# Side-chain preferences of a nanobody against a Bacillales N-acetyltransferase domain-containing protein

The target, an N-acetyltransferase domain-containing protein from Bacillales, has the sequence: MQYQLYEGMPPEDVIEQIMNLYETIFQTSSENIRNKMQKVDRLLVLVALDNGKVVGFKLGYEQGANEFYSCIGGVDSAYRRQGIGSTLMTMQHDTG

The starting nanobody (VHH) is: QVQLQESGGGLEQPGGSLRLSCATSGVSSSGYAIGWYRQAPGKQRELVATFISGIFINYADFVEGRFTISRDNAKNTVYLQMNGLRPEDTAVYYCHALLMDEFGEDYEHYWGQGTQVTVSS

Co-folded model of the target and the binder:
């Protein structure tokens, strides 16, 4: 399992994988979350990769008065109980 | 245990209004998404409106500003105010919740029994 941090928008292929996973988990369009990612001041994006496949993500951003907010995250249901979600949360906390 | 109970459906005229209610239990701090879907005869269930916890509200394109989702956390109730009703809004409307742990690993979808909305022609 590899983990990647992006400070800003990830490459398009990574974004598409995040959005597909989002739509699978939340069962709704990813358009609004993608639009929000483009409008925040300091976007942080963490992903968990299994041989190049995005199997988990965690989004965060800075808003106003230097406050950092954890926005949203999710892990592929086939990859539960491997510590992916806790690892992404810890990495976000250490970075933000 | 999660429970979702819809109410407020009924028969309306075109251009009329209805307010749907979803009484929730077991959804409080673990609810990550909550909202409304609908299923018309012979069609697949489709999104109408949903809250994404602490982030934003998604509306389906066909809503076109006619419906408004709202929430009263003190009453554990989610509402759908439906204005400008059209015959094509005729469907069973379902309350839906996505419960998710703090890590985004353990999540489940829950559905209510549905409430019928009928808009006459």
């Amino acid at each position: 399992m590899q983990y990647q941090l992006y400070e800003g928008m990830p490459p398009e292929d990574v974004i598409e994988q995040i959005m597909n996973l989002y739509e699978t988990i939340f069962q709704t369009s990813s358009e609004n979350i993608r639009n929000k990612m483009q409008k925040v001041d300091r976007l942080l994006v963490l992903v968990a990769l299994d041989n190049g496949k995005v199997v988990g993500f965690k989004l965060g951003y800075e808003q106003g008065a230097n406050e950092f907010y954890s926005c949203i995250g999710g892990v592929d249901s086939a990859y539960r109980r491997q510590g992916i979600g806790s690892t992404l949360m810890t990495m976000q906390h250490d970075t933000g | 245990q999660v429970q979702l109970q819809e109410s407020g459906g009924g028969l309306e005229q075109p251009g009329g209004s209805l307010r749907l209610s979803c009484a929730t239990s077991g959804v409080s701090s673990s609810g990550y998404a909550i909202g409304w879907y609908r299923q018309a005869p012979g069609k697949q269930r489709e999104l109408v409106a949903t809250f994404i916890s602490g982030i934003f509200i998604n509306y389906a394109d066909f809503v076109e500003g006619r419906f408004t989702i709202s929430r009263d956390n003190a009453k554990n109730t989610v509402y759908l105010q439906m204005n400008g009703l059209r015959p094509e809004d005729t469907a069973v409307y379902y309350c839906h919740a996505l419960l998710m742990d703090e890590f985004g690993e353990d999540y489940e979808h829950y559905w209510g029994q549905g409430t019928q909305v009928t808009v006459s022609s």

The site spans two patches. The binder's CDR1 and CDR2 meet target Phe26, Asn32, Ile33 and Ile72, while CDR3 reaches from target Ile25 to Val75, Arg80 and the helix bearing Gly85 and Met89. All structures and binding changes here are computed, not measured.

Each variant is compared with the parent sequence, the best design at that point. Numbering is sequential along each chain rather than by antibody convention, and residues are the binder's unless assigned to the target.

## CDR2 and the far end of CDR3

The first variant combines Phe56→Lys, Gly104→Tyr and Tyr107→Thr. Phe56 rests against target Asn32 and Ile33, while Gly104 and Tyr107 hydrogen-bond to the backbone of target Val75. In this variant, predicted binding is much weaker than in the parent sequence. No reliable pose emerges, leaving the cause unresolved.

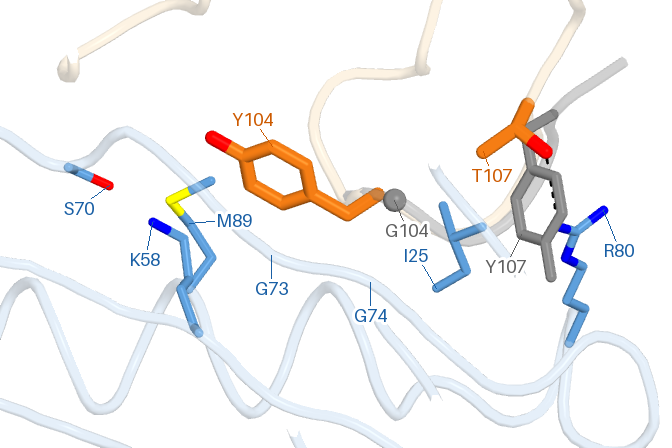
Gly104→Tyr and Tyr107→Thr near target Ile25, Gly74 and Arg80, with old side chains gray, new ones orange and target residues blue. Each close-up shows one of several predicted models, with close polar atoms joined by dashes; a bond that most other predictions lack is treated as absent in the text.

Asn58→Ser and His109→Arg replace residues that hydrogen-bond to target Thr28, Ser29 and Asn32, and to target Ile25 and Gln27, respectively. The variant is predicted to lose affinity. Ser58 retains only target Thr28, and both position 109 and Tyr37 lose their hydrogen bonds to target Gln27. This thinner polar network may explain the decline.

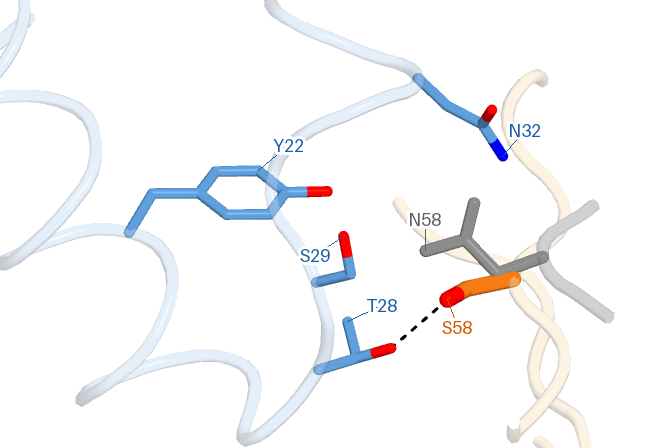
Asn58→Ser beside target Thr28, Ser29 and Asn32.

Ser53→Gly, Ile55→Asn and His109→Tyr follow. Ser53 has no steady partner, Ile55 touches target Cys71 and Ile72, and His109 bonds to target Ile25 and Gln27. The variant is expected to bind more avidly and becomes the parent sequence. Gly53 grazes target Cys71, and Asn55 meets target Tyr69. Tyr109 keeps the bond to target Ile25 and now packs against it too, so its larger ring plausibly contributes.

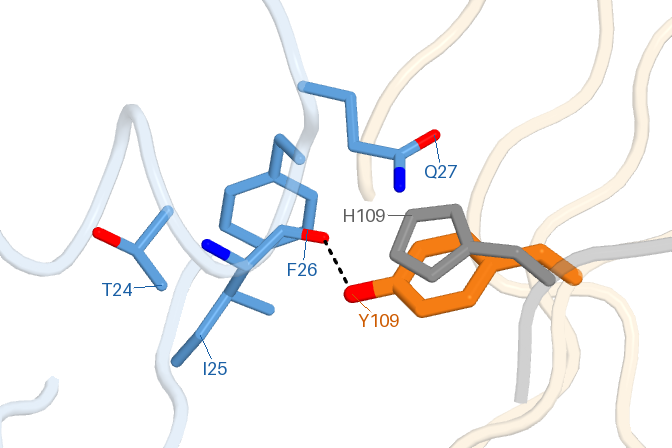
His109→Tyr beside target Ile25, Phe26 and Gln27.

## Contacts along the target backbone

Tyr32→Ile and Tyr109→Leu remove rings that lie against target Phe26 and Ile25, respectively, and hydrogen-bond to the target backbone. The predicted result is a large setback. The model cannot place the binder with confidence, perhaps because aliphatic side chains cannot supply those bonds.

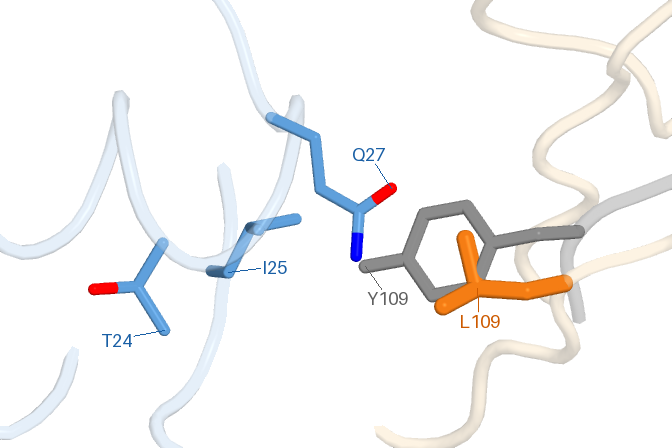
Tyr109→Leu beside target Thr24, Ile25 and Gln27.

Gly53→Asn comes with Glu105→Gln and Tyr107→Glu. Gly53 grazes target Cys71, Glu105 bonds to the target backbone at Arg81 and Gly85, and Tyr107 does so at target Val75 and Ser77. The expected effect is much weaker binding, with no dependable pose. Glutamine may suit the backbone amides opening the target helix less well than a carboxylate, although that edit is not isolated.

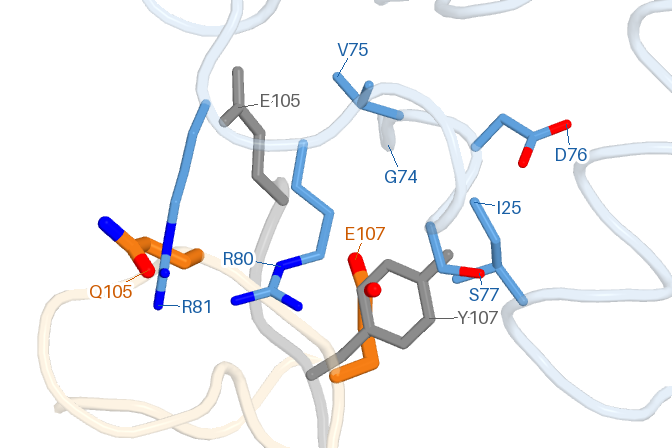
Glu105→Gln and Tyr107→Glu, overlaid on the earlier pose, near target Val75, Ser77 and Arg81.

Tyr32→His, Ile52→Tyr and Tyr109→Arg alter two residues touching target Phe26 and one touching target Ile25. Relative to the parent sequence, they make the modelled interaction far weaker. The binder's placement becomes uncertain, so crowding of target Phe26 by Tyr52 is only a conjecture.

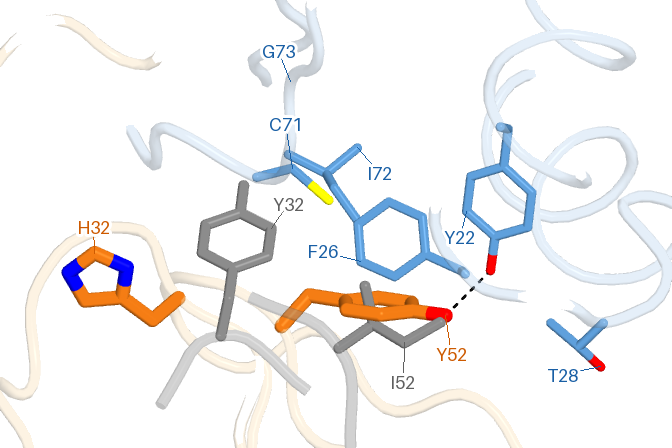
Ile52→Tyr and Tyr32→His around target Phe26 and Ile72.

Phe56→Arg, Glu105→Ser and Tyr109→His change the partners of target Ile33, Gly85 and Ile25, respectively. In this variant, the computed association is much weaker than in the parent sequence. No convincing pose remains. Arginine may be unwelcome beside target Lys36, which Phe56 also touches, and serine may be too short to reach the target backbone.

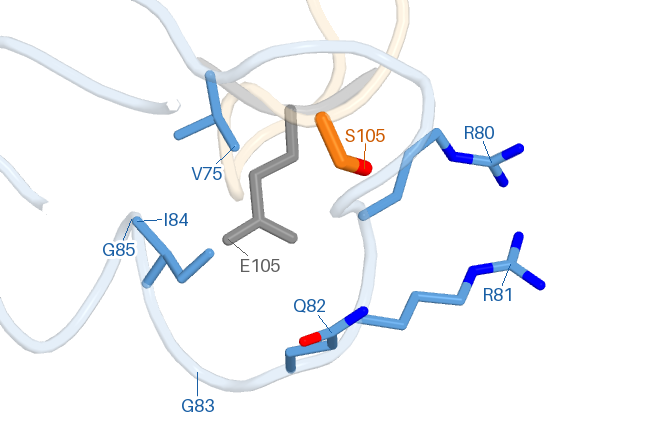
Glu105→Ser, overlaid on the earlier pose, near target Arg81 and Gly85.

Gly104→Asn and Tyr107→Asp replace both residues that bond to the backbone of target Val75. The binder is predicted to lose much of its affinity, and its pose is unresolved. Close backbone pairing may need glycine, and aspartate probably cannot cover target Ile25 as Tyr107 does.

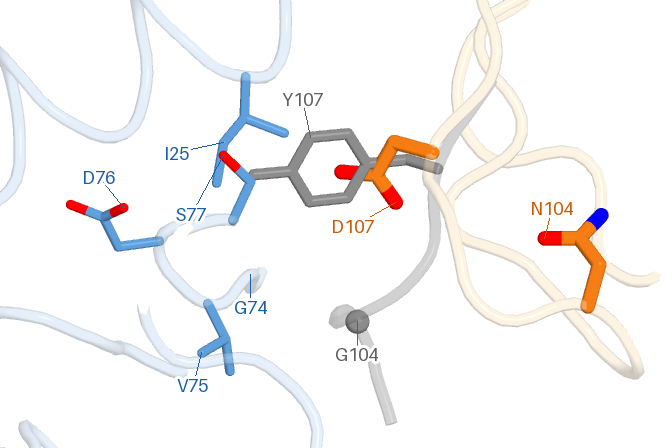
Gly104→Asn and Tyr107→Asp, overlaid on the earlier pose, near target Ile25, Val75 and Ser77.

## The surface around target Phe26 and Asn32

Leu98→Ala, Met100→Leu and Tyr109→Glu alter two contacts with target Phe26 and one with target Ile25 and Gln27. The variant is expected to bind far less avidly than the parent sequence. Reduced hydrophobic cover is a possible cause, but there is no trustworthy pose to examine.

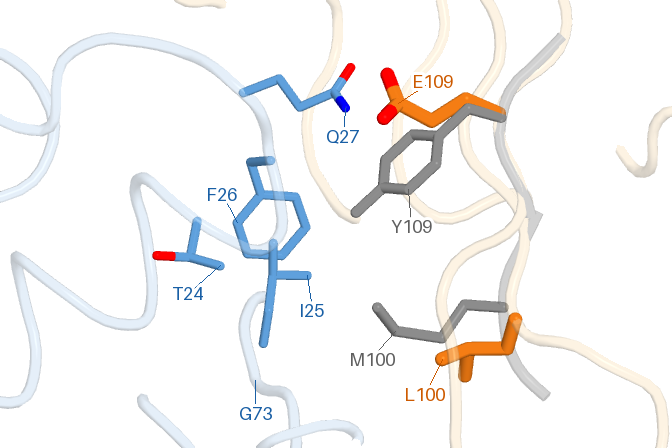
Met100→Leu and Tyr109→Glu, overlaid on the earlier pose, near target Ile25, Phe26 and Gln27.

Phe56→Tyr, Asn58→Gly and Phe103→Met change two neighbours of target Asn32 and the ring lying on target Gly85, Ser86 and Met89. The prediction is a major setback. Met103 preserves its contacts, but Tyr56 trades target Asn32 and Ile72 for Cys71. Gly58 only brushes target Asn32, and Tyr59 loses its bond there, suggesting that CDR2 has loosened.

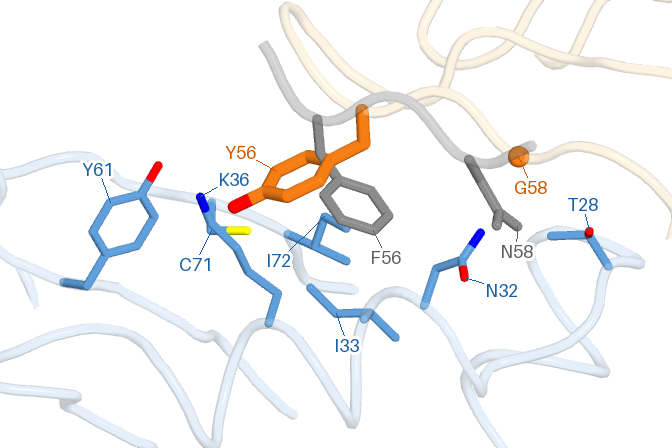
Phe56→Tyr and Asn58→Gly near target Asn32, Ile33 and Lys36.

Gly53→Leu, Asn55→Arg and His96→Asn affect, in turn, a glancing contact with target Cys71, packing against target Tyr69 and a hydrogen bond to target Gln27. Binding is expected to become much weaker. Leu53 reaches target Ile72 and Arg55 bonds to target Tyr61 and Ser70, but Asn96 disengages and Tyr59 loses its bond to target Asn32. The new contacts apparently fail to compensate.

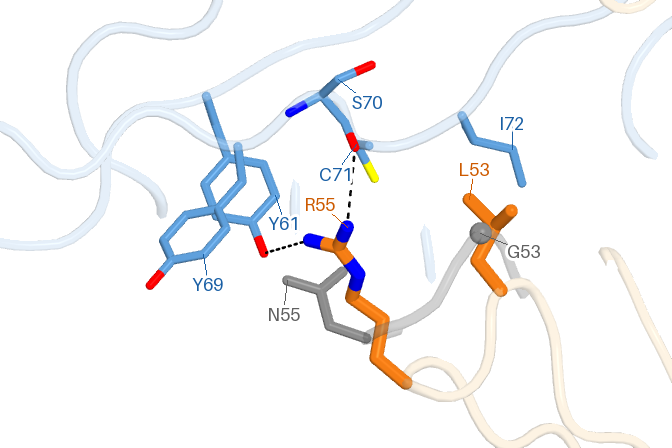
Asn55→Arg and Gly53→Leu near target Tyr61, Ser70 and Ile72.

## The target Arg80 loop and the CDR2 flank

Tyr59→Phe and Glu105→Asp alter a residue whose backbone bonds to target Asn32 and one that packs against target Val75, Arg80 and Gly85. Relative to the parent sequence, the predicted interaction is far weaker. Asp105 bonds to the target backbone from Ile84 to Ser86 but gives up glutamate's packing, Phe59 scarcely meets target Asn32, and Met100 leaves target Phe26. The shorter acid may pull CDR3 out of position.

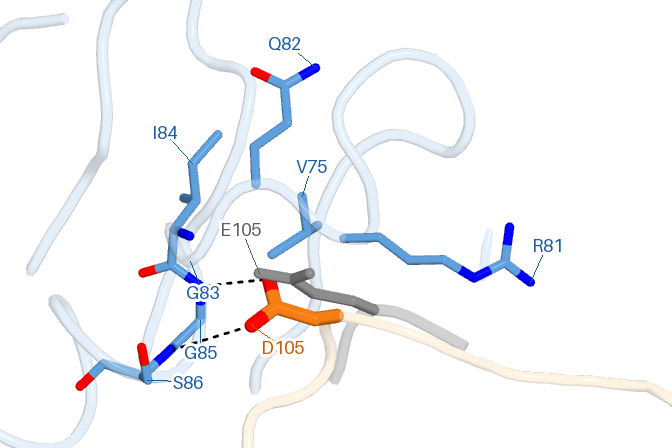
Glu105→Asp beside target Arg81, Ile84, Gly85 and Ser86.

Asp106→Trp and Tyr109→Arg replace the salt-bridge partner of target Arg80 and the ring on target Ile25. In this variant, modelled binding is much weaker. Trp106 lies against target Arg80 and Arg81, while Arg109 bonds to target Ile25 without packing against it. That lost packing may matter, though the edits cannot be separated.

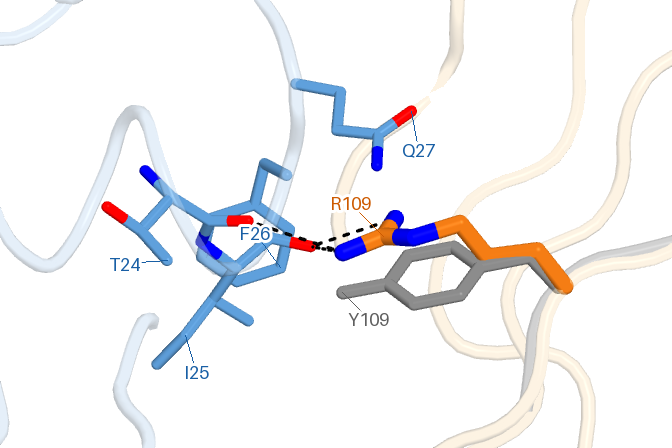
Tyr109→Arg beside target Ile25 and Gln27.

Ile52→Val and Tyr107→Asn shorten the side chains covering target Phe26 and Ile72, and target Ile25, respectively. The binder loses predicted affinity sharply. It has no well-defined pose, possibly because the smaller residues leave gaps over these nonpolar groups.

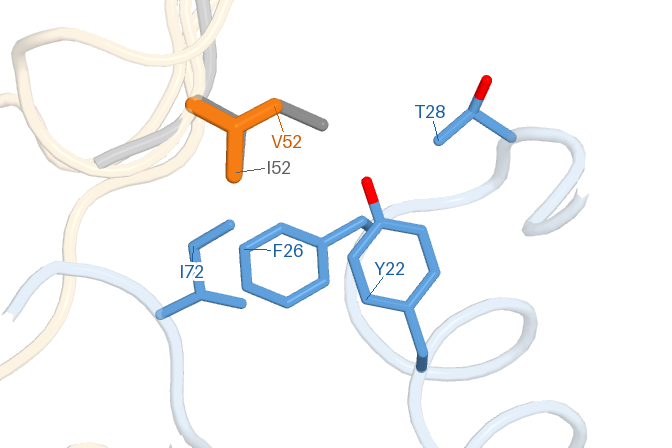
Ile52→Val near target Phe26 and Ile72.

Gly54→Asp and Asn58→Asp add two acids to CDR2, where Gly54 has no steady contact and Asn58 bonds to target Thr28, Ser29 and Asn32. The variant is expected to bind more avidly, and both edits enter the parent sequence. Asp54 merely skims target Ser70 and Asp58 keeps only target Asn32, so the contacts do not explain the gain.

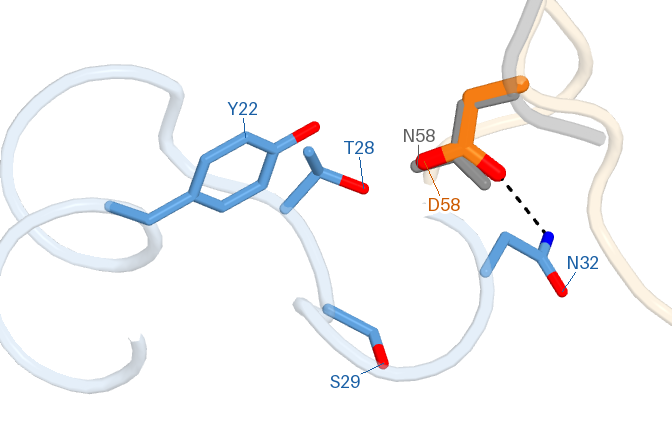
Asn58→Asp beside target Thr28, Ser29 and Asn32.

Phe103→Ser and Tyr109→Phe remove the ring on target Gly85, Ser86 and Met89 and the hydroxyl beside target Ile25. The computed outcome is a setback. Ser103 touches only target Gly85, Phe109 keeps its packing but not its hydrogen bond, and Asp106 loses a salt bridge to target Arg81. Each loss may contribute.

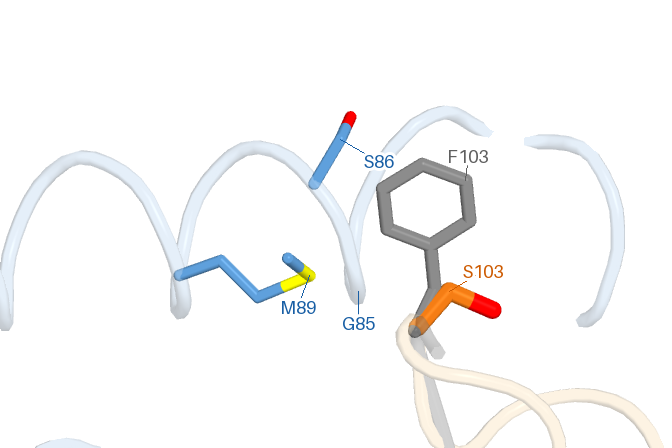
Phe103→Ser against target Gly85, Ser86 and Met89.

Leu98→Ile, Phe103→Tyr and Asp106→His change, in turn, a contact with target Phe26, the ring on the target helix and salt bridges to target Arg80 and Arg81. The expected effect is stronger binding, and all three edits are carried forward. Ile98 and Tyr103 retain their partners, while His106 rests on target Arg80, which gains a hydrogen bond from the Glu105 backbone. The salt bridges thus appear dispensable, though no single edit can be credited.

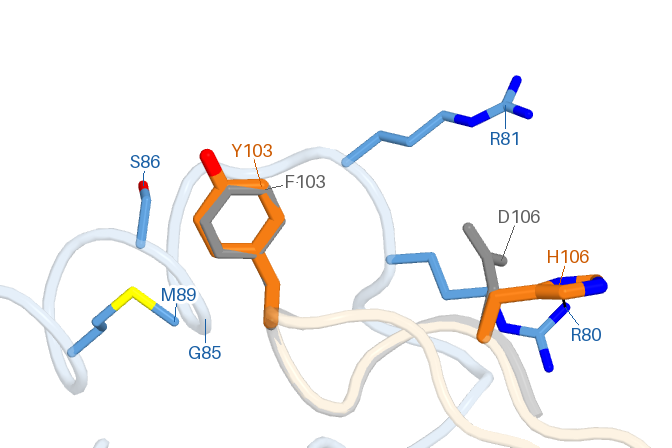
Phe103→Tyr and Asp106→His near target Arg80, Arg81 and Met89.

Asp58→Glu, Gly104→Arg and Tyr107→Leu replace one hydrogen-bond partner of target Asn32 and two of target Val75. Relative to the parent sequence, they make the predicted interaction far weaker. No reliable pose results, which may reflect disrupted pairing between CDR3 and the target strand.

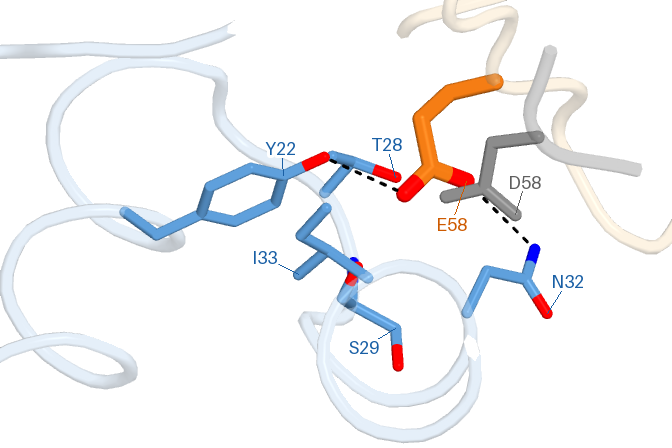
Asp58→Glu near target Thr28, Asn32 and Ile33.

## The interface as a whole

The best design, predicted to bind far better than the start, carries Ser53→Gly, Gly54→Asp, Ile55→Asn, Asn58→Asp, Leu98→Ile, Phe103→Tyr, Asp106→His and His109→Tyr. Its interface is confidently modelled, and its sequence is: QVQLQESGGGLEQPGGSLRLSCATSGVSSSGYAIGWYRQAPGKQRELVATFIGDNFIDYADFVEGRFTISRDNAKNTVYLQMNGLRPEDTAVYYCHAILMDEYGEHYEYYWGQGTQVTVSS

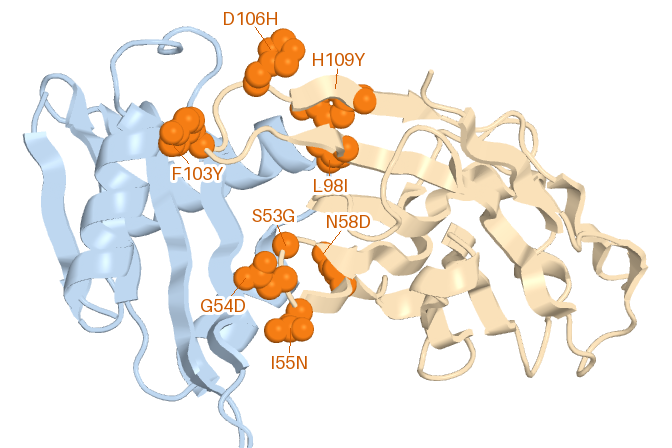
The final complex, with the target pale blue, the binder pale orange and side chains that differ from the start as orange spheres.

The predictions favor hydrophobic cover for target Phe26 from Tyr32, Ile52, Met100 and leucine or isoleucine at 98. In CDR2, they favor Phe56 against target Ile33, and aspartate or asparagine at 58 to bond with target Asn32. In CDR3, they favor an aromatic ring at 103 on the target helix, with Gly104, Glu105, Tyr107 and Tyr109 hydrogen-bonding to the target backbone. Position 106 need not be acidic.

Because the edits come in groups, the cautions are inferences. Every variant replacing Tyr32, Ile52, Phe56, Glu105 or Tyr107 is predicted to bind far worse, as is every variant replacing Gly104, although it changes only alongside Tyr107. The predictions therefore argue against shortening Glu105, enlarging Gly104 or placing charged or aliphatic residues at 107 and 109. They favor side chains that, like these tyrosines, cover nonpolar surface while bonding to the target's backbone.